A minibinder against a Mytilus fibrinogen C-terminal domain

The target was a fibrinogen C-terminal domain-containing protein from Mytilus.

Target sequence: MPTEYRGKAYSNLPRECDDLLNSTTGVYTIYPDGLHPVQVYCIMANGEQWTVIQRRFNGYVTFDRTWDEYRKGFGSVSGEYWLGNENIHQISSSTSHKLSIYLEDFTGKFAYANYSVFDLGDQYRKYQLRIDRFTGTSGLSMYRIFLIFLTFPNSWI

Starting binder: MAILFIKDLDGKILDSKASMLLNKEVREYVYKLVKENPDIELVEDNGYYISIKDDKYIYQYLFI

In silico complex, binder last:
């Protein structure tokens, strides 16, 4: 029964938040390469299941990091974190993805920036970032698989 | 790495661009712009982003 076992092992593992069933917003385990577990924060809103690749809201985690730290990821999924360029590459290279950026200051003022083209290249291309087809403020478009949450506390000034 | 937001003076995002430069390199570039151009004003640098402006636009460099 090796073929059935191999199919089950690969076909049932969620690679990103969009692969999860019956989910509420919170921390989940995903398998970006289909094999290795990675913890991630997922936002479930409007019937969509967003993979959070970055969270910032209190300044506890420094983002002045090395190339290798950005490649592997850093921080804590329960707080501020970067998912890791390799994980993001594995997710964004398998299917078409979009990026949404949410920005909020301490006064509650917020903005959205959306890109319907989002891709991160492999390590040999130094994780070259591609974003395009920007829209602001309005509506998430056809593919809502990545989300960056960026909260910038003005009280730190 | 950074994402540049180009905003009108009311803060509405008009356009955006991305850079793969290290955050240090982006910061150096932005401060050079401010130093060399008297019409450009530094608005804010809080470690999460740098904002500069001219008569028409706000240029906000968000560090990722």
């Amino acid at each position: 029964m090796p073929t059935e076992y191999r199919g089950k092992a690969y076909s049932n593992l969620p690679r990103e938040c969009d692969d999860l069933l019956n989910s509420t917003t919170g921390v989940y385990t995903i398998y970006p390469d289909g094999l290795h577990p990675v913890q991630v924060y997922c936002i479930m809103a409007n019937g969509e299941q967003w993979t959070v690749i970055q969270r910032r809201f209190n300044g506890y985690v420094t983002f002045d990091r090395t190339w290798d730290e950005y490649r592997k990821g850093f921080g804590s999924v329960s707080g501020e974190y970067w998912l890791g360029n390799e994980n993001i590459h594995q997710i964004s290279s398998s299917t078409s993805h979009k990026l949404s950026i949410y920005l909020e200051d301490f006064t509650g003022k917020f903005a959205y920036a959306n890109y319907s083209v989002f891709d991160l290249g492999d390590q040999y291309r130094k994780y070259q970032l591609r974003i395009d087809r920007f829209t602001g403020t309005s509506g998430l478009s056809m593919y809502r698989i990545f989300l960056i949450f960026l909260t910038f506390p003005n009280s730190w000034i | 790495m950074a994402i540049l937001f180009i905003k009108d003076l009311d803060g509405k995002i008009l356009d955006s661009k991305a850079s793969m430069l290290l955050n240090k390199e982006v910061r150096e570039y932005v401060y050079k712009l401010v130093k060399e151009n008297p019409d450009i004003e530094l608005v804010e640098d809080n470690g999460y982003y740098i904002s500069i402006k001219d008569d028409k636009y706000i240029y906000q460099y968000l560090f990722i």

The starting design, a 64-residue minibinder, took up no reliable position on the target and served as the first lead. All structures and outcomes described here were computed and may not reflect real binding. Every mutation was made in the binder.

1. Glutamate 28 was changed to lysine and glutamate 36 to aspartate, both in the helix and neither with a defined contact. The variant was predicted to bind about as well as the starting design. It too found no settled position, and the lead was unchanged.

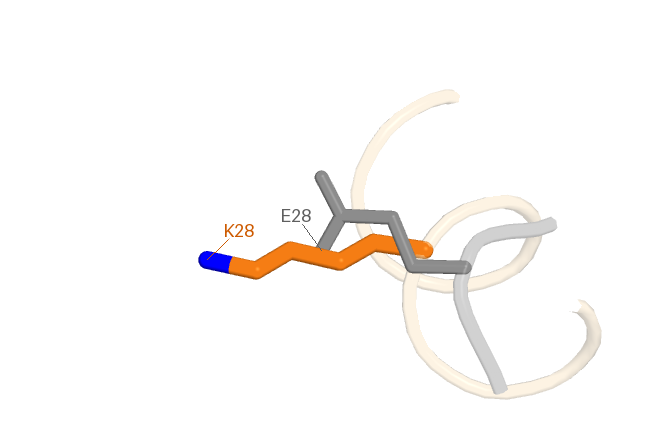
Glutamate 28 to lysine, with no target residue near enough to draw; close-ups show old side chains in gray, new ones in orange and target residues in blue. Dashes in these pictures mark polar contacts in a single prediction; the text goes by what most predictions agree on, which may be fewer bonds.

2. Glycine 11, in a loop, became arginine, and asparagine 23, in the helix, became glutamine; neither had a known partner. The pair was a large predicted gain for binding and gave the new lead. The binder now docked, with Arg11 brushing the target's Ser138, Gly139 and Ser141, and Gln23 resting against its Asp64. The longer side chains may have provided footholds on two separate loops, though neither mutation could be credited alone.

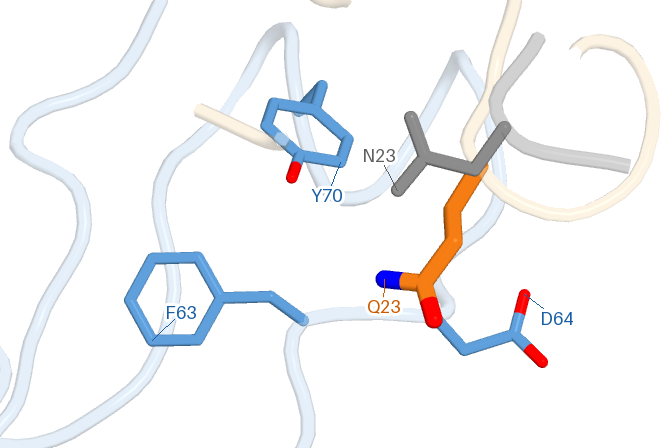
Asparagine 23 to glutamine, with target Phe63, Asp64 and Tyr70.

3. Isoleucine 3 to methionine, leucine 22 to isoleucine and phenylalanine 63 to tyrosine came together. On the target, the old residues had met Ile131, the Thr66–Trp67 pair and, faintly, Gln54 and Arg56, respectively. If tested, this variant would be expected to fall behind the current lead. Met3 added target Ile101 and Tyr115, Ile22 added Tyr70, and Tyr63 made a backbone hydrogen bond to Arg56. However, binder Met20 lost target Gln128 and binder Leu62 lost Leu103, suggesting that the new contacts came at the expense of fit elsewhere. The variant was dropped.

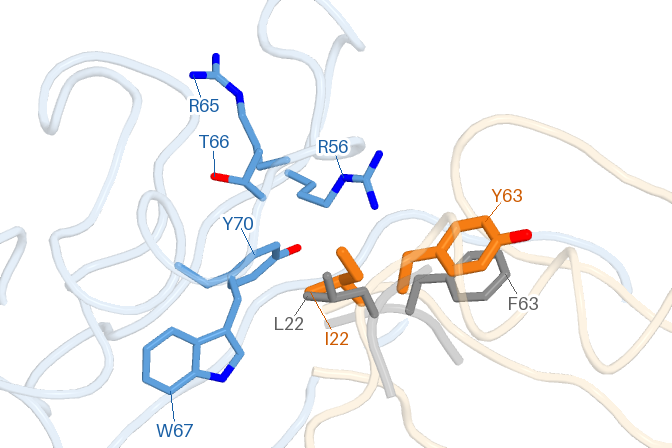
Leucine 22 to isoleucine and phenylalanine 63 to tyrosine, with target Arg56, Thr66, Trp67 and Tyr70.

4. Lysine 17 became methionine, glutamine 23 glutamate and glutamate 44 tryptophan. Gln23 had lain against target Asp64, while Lys17 had grazed target Ile131, and Glu44 target Ser141 and Met142. The set amounted to a severe downgrade in modelled binding and was discarded. No dependable pose remained. Repulsion between Glu23 and target Asp64 was one plausible cause among the three changes.

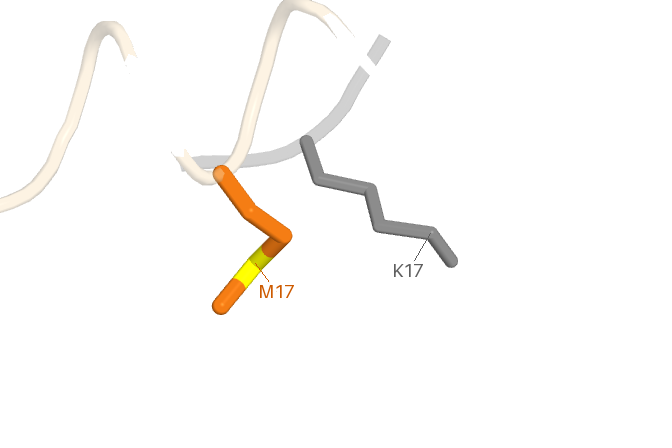
Lysine 17 to methionine, laid onto the earlier pose, with no target residue near enough to draw.

5. Isoleucine 13 was changed to glutamine, and methionine 20 and phenylalanine 63 to serine. Ile13 had leaned on target Phe134, Met20 had spanned target Trp67 and Tyr127 through Leu129, and Phe63 had skimmed target Gln54 and Arg56. With these mutations the predicted interaction was badly undermined, and the lead stood. The binder lost its placement, probably because three hydrophobic side chains had turned polar at once.

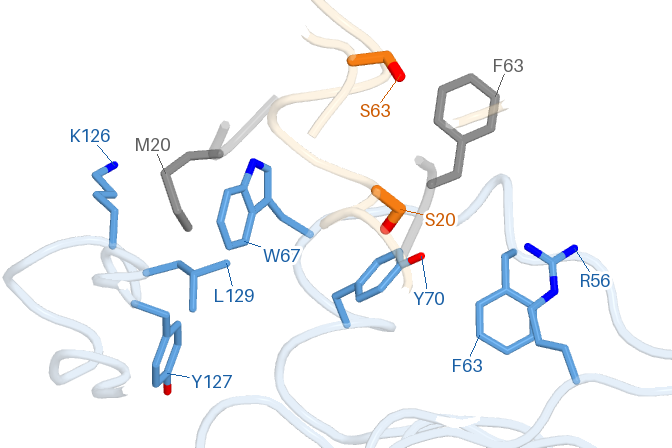
Methionine 20 and phenylalanine 63 to serine, laid onto the earlier pose, with target Arg56, Trp67, Tyr127 and Leu129.

6. Alanine 18 became serine, lysine 24 methionine and leucine 62 phenylalanine. Ala18 had fitted against target Leu129 and Ile131, Lys24 had just reached target Asp64, and Leu62 had nestled among target Leu103, Tyr143 and Phe146. The variant was predicted to bind far more loosely than the current lead and was set aside. Its position became uncertain. A hydroxyl facing nonpolar residues, or a ring crowding the leucine's site, could have been responsible.

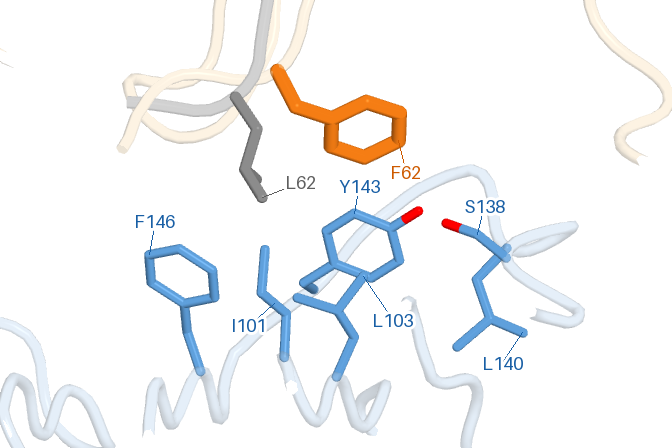
Leucine 62 to phenylalanine, laid onto the earlier pose, with target Leu103, Tyr143 and Phe146.

7. Glycine 47 to glutamate was combined with leucine 62 to methionine and phenylalanine 63 to isoleucine. The Gly47 backbone had hydrogen-bonded to target Arg56, which Phe63 grazed, and Leu62 had met target Leu103, Tyr143 and Phe146. The combination was a computed loss for binding and was not kept. Both Glu47 and Ile63 formed backbone hydrogen bonds to Arg56, but Met62 retained only Leu103. Losing its two aromatic partners may have outweighed the added bond.

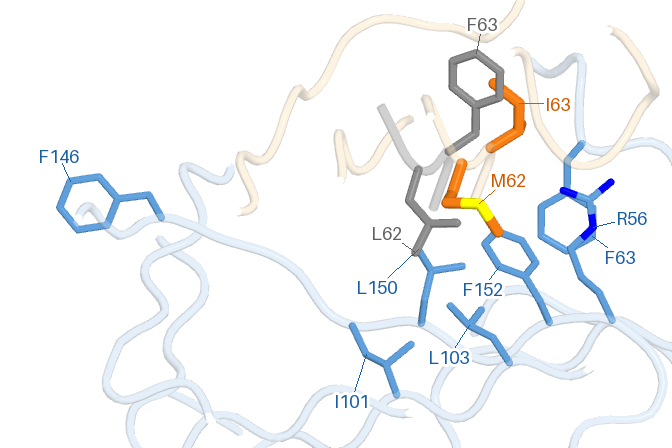
Leucine 62 to methionine and phenylalanine 63 to isoleucine, with target Arg56, Leu103 and Phe146.

8. Methionine 20, the loop residue lying across target Trp67, Tyr127, Gln128 and Leu129, became tyrosine. In a test, this variant would be expected to trail the current lead, so methionine stayed. Tyr20 touched only Trp67. A rigid ring apparently could not follow this surface as the flexible methionine had.

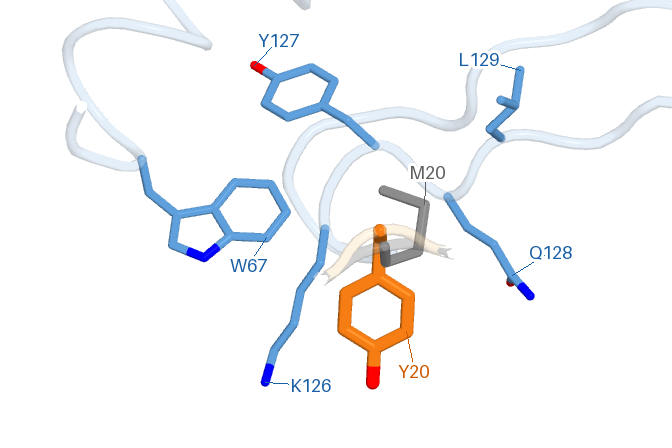
Methionine 20 to tyrosine, with target Trp67, Tyr127, Gln128 and Leu129.

9. Isoleucine 3 became leucine, lysine 7 threonine and phenylalanine 63 glutamate. Ile3 had pressed on target Ile131; Lys7 had lightly met target Leu140 and Tyr143, and Phe63 target Gln54 and Arg56. The result was a steep downgrade in predicted binding, and the lead was retained. The variant had no reliable pose. Altered branching at position 3, shorter reach at 7 or loss of the ring at 63 might each have contributed.

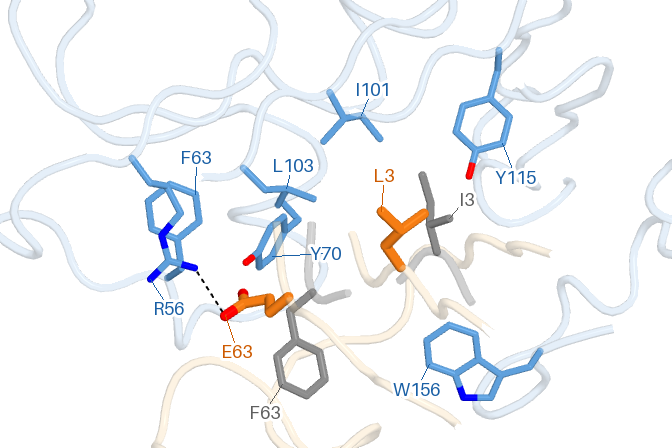
Isoleucine 3 to leucine and phenylalanine 63 to glutamate, with target Arg56, Ile101, Leu103 and Tyr115.

10. Phenylalanine 63, at the fringe of target Gln54 and Arg56, was changed to tyrosine on its own. The mutation reinforced the modelled interaction and gave the new lead. Tyr63 made the same faint contacts, so these did not explain the gain, although a hydroxyl may suit such polar surroundings. The setback in variant 3 therefore probably arose at position 3, position 22 or both.

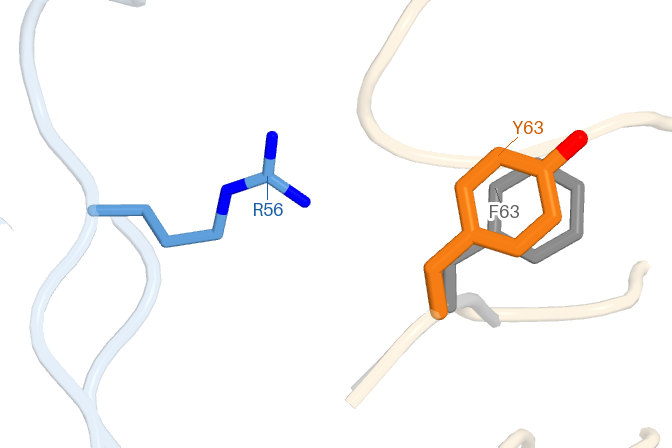
Phenylalanine 63 to tyrosine, with target Arg56.

11. Tyrosine 48, a loop residue resting on target Arg56, became phenylalanine. Predicted binding was far looser than that of the current lead, which stood. Removing a single hydroxyl left the binder without a settled position, an effect that the old contact did not explain.

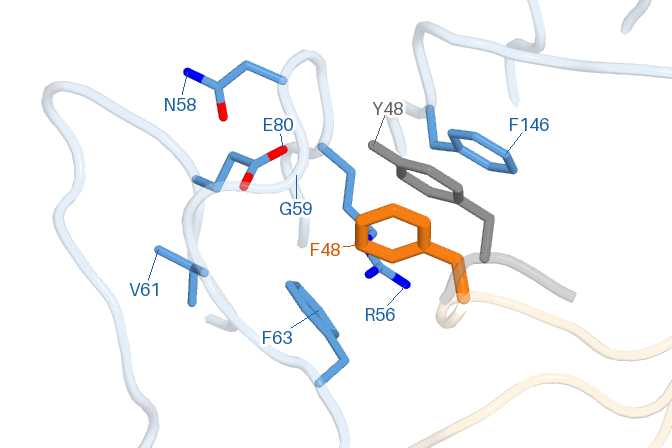
Tyrosine 48 to phenylalanine, laid onto the earlier pose, with target Arg56, Asn58, Gly59 and Phe146.

12. Glycine 47 to asparagine was paired with tyrosine 48 to phenylalanine. Both old residues had engaged target Arg56, the first through a backbone hydrogen bond and the second by packing. The pair was a heavy predicted loss for binding and was rejected. Docking was again uncertain, so asparagine had not offset the change beside it.

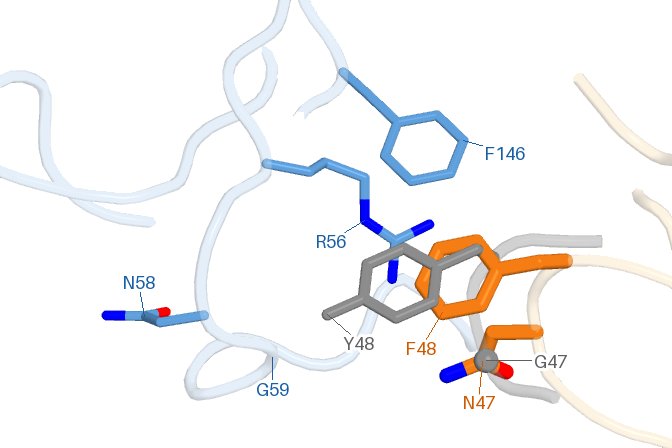
Glycine 47 to asparagine and tyrosine 48 to phenylalanine, laid onto the earlier pose, with target Arg56, Gly59 and Phe146.

13. Methionine 1 became histidine and isoleucine 3 tyrosine. These first-strand residues had rested on target Trp82 and Ile131, respectively. If tested, the variant would be expected to finish far behind the current lead, and it went no further. No clear pose emerged. Two rings bearing polar groups may have fitted poorly where aliphatic chains had lain.

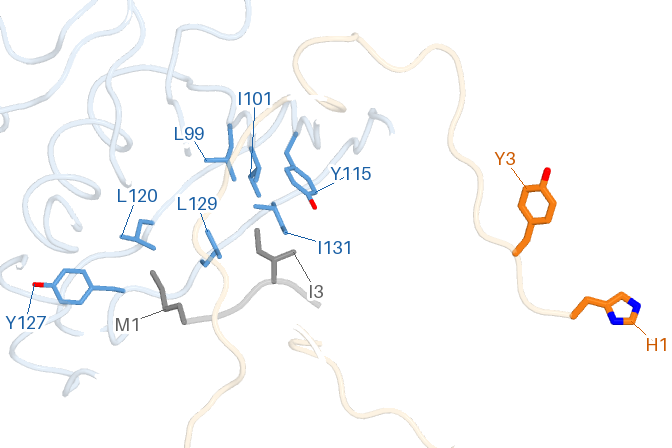
Methionine 1 to histidine and isoleucine 3 to tyrosine, laid onto the earlier pose, with target Ile101, Tyr115, Leu129 and Ile131.

14. Serine 16 was changed to glycine and methionine 20 to glutamate. Ser16 had touched and hydrogen-bonded to target Tyr115, while Met20 had covered target Tyr127 through Leu129. This was a major downgrade in computed binding and was not adopted. The binder no longer docked reliably. Glycine may have forfeited the bond and loosened its strand, while glutamate brought charge toward a leucine.

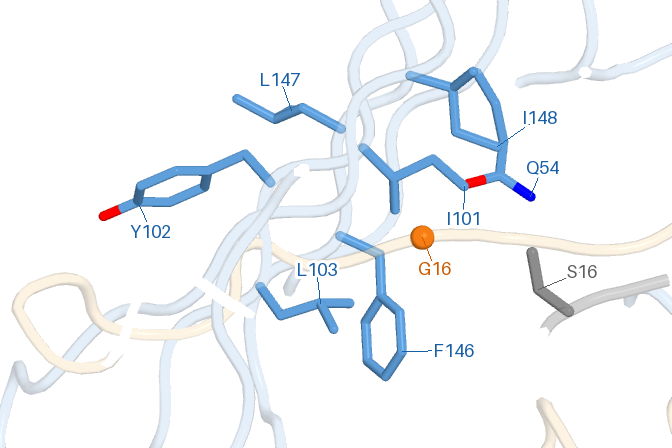
Serine 16 to glycine, laid onto the earlier pose, with target Ile101, Tyr102, Leu103 and Phe146.

15. Glutamate 36 to aspartate accompanied glycine 47 to asparagine and tyrosine 48 to phenylalanine. Glu36 had no lasting partner, whereas the other two had held target Arg56. The predicted interaction was severely undermined, leaving the lead in place. As in variant 12, no pose was established; shortening the helix side chain evidently offered no rescue.

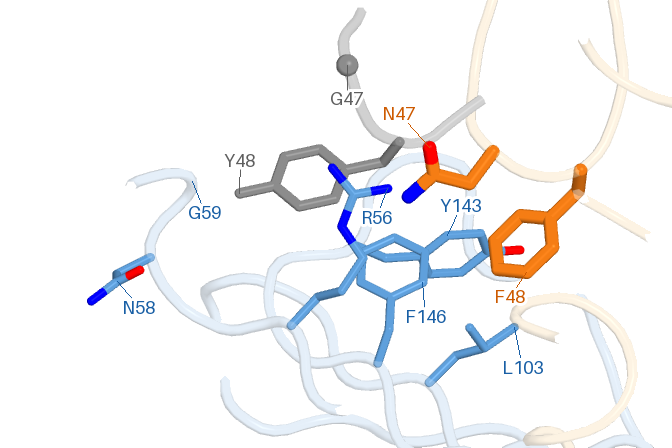
Glycine 47 to asparagine and tyrosine 48 to phenylalanine, laid onto the earlier pose, with target Arg56, Gly59, Tyr143 and Phe146.

16. Glutamate 28, a helix residue with no persistent target contact, became lysine. The variant was predicted to bind on a par with the current lead and did not replace it. Lys28 also stayed clear of the target, which probably made the charge reversal harmless. Elsewhere, binder Lys24 settled against target Asp64 and binder Met20 left target Tyr127.

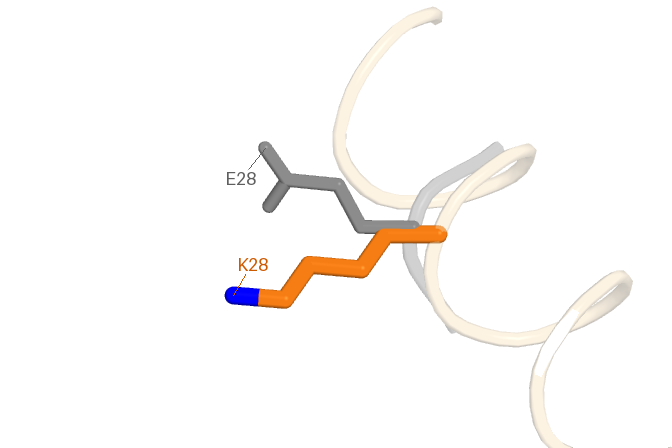
Glutamate 28 to lysine, with no target residue near enough to draw.

17. Leucine 9 to lysine accompanied glycine 47 to asparagine and tyrosine 48 to phenylalanine. Leu9, in a loop, had no regular partner; Gly47 had hydrogen-bonded to target Arg56, and Tyr48 had rested on it. The set was a predicted gain for binding and became the lead. Asn47 kept the backbone bond, and Phe48 reached target Gly59 and Phe146 as well as Arg56. Binder Phe5 gained target Leu103, and binder Gln60 packed and hydrogen-bonded with target Tyr143, although binder Met20 lost target Tyr127. Only Lys9 distinguished this design from variant 12, yet it made no lasting contact. Its effect was presumably indirect, perhaps through removal of an exposed hydrophobic side chain.

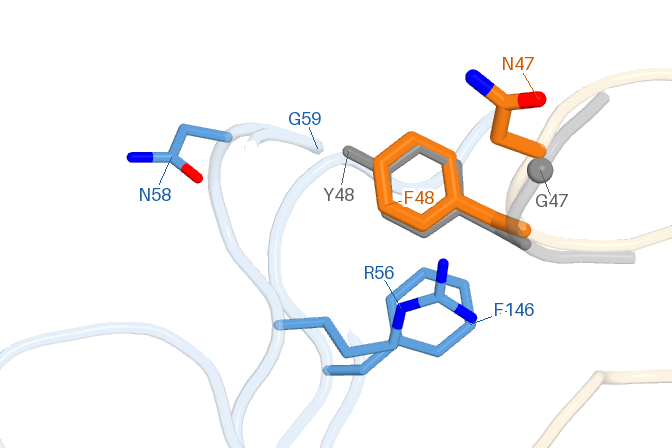
Glycine 47 to asparagine and tyrosine 48 to phenylalanine, with target Arg56, Asn58, Gly59 and Phe146.

Variant 17 was the best design overall, with a confidently modelled interface and far better predicted binding than the start. It carried Lys9, Arg11, Gln23, Asn47, Phe48 and Tyr63.

Final binder: MAILFIKDKDRKILDSKASMLLQKEVREYVYKLVKENPDIELVEDNNFYISIKDDKYIYQYLYI

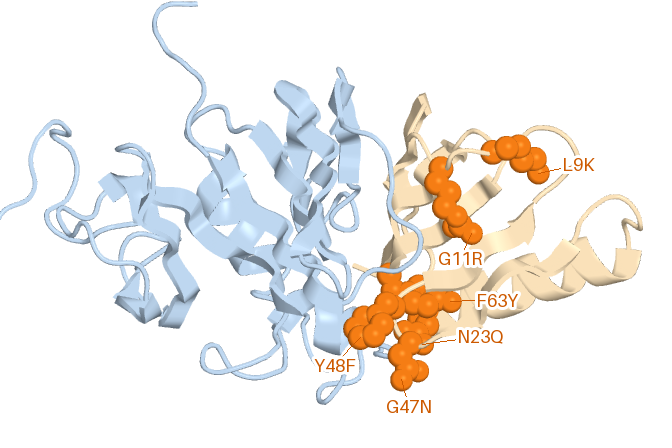
The final complex, with the target in pale blue, the binder in pale orange and side chains that differ from the start as orange spheres.

The predictions favored nonpolar side chains of matching shape against the target's hydrophobic residues. Binder Met1 met Trp82, Ile3 and the small Ala18 met Ile131, Phe5 met Leu103 and Ala113, and Ile13 met Phe134. The binder's flexible Met20 covered Gln128 and Leu129, its Leu22 lay on Thr66 and Tyr70, and its Phe48 and Leu62 shared Phe146.

Polar anchors completed the favored interface. Target Arg56 bonded to the backbones of binder Asn47 and Tyr63, target Tyr143 to binder Lys7 and Gln60, and target Tyr115 to binder Ser16. Binder Arg11 made a backbone bond with target Gly139, and the neutral Gln23 lay beside target Asp64. At position 63, tyrosine was preferred to phenylalanine.

The predictions disfavored tyrosine at binder position 20, and phenylalanine at 48 unless Asn47 and Lys9 came with it. Other warnings rested on combined mutations and were less certain: replacing Ile3 or Leu62, putting polar side chains at 13, 18 or 20, removing Ser16, and placing an acid opposite target Asp64.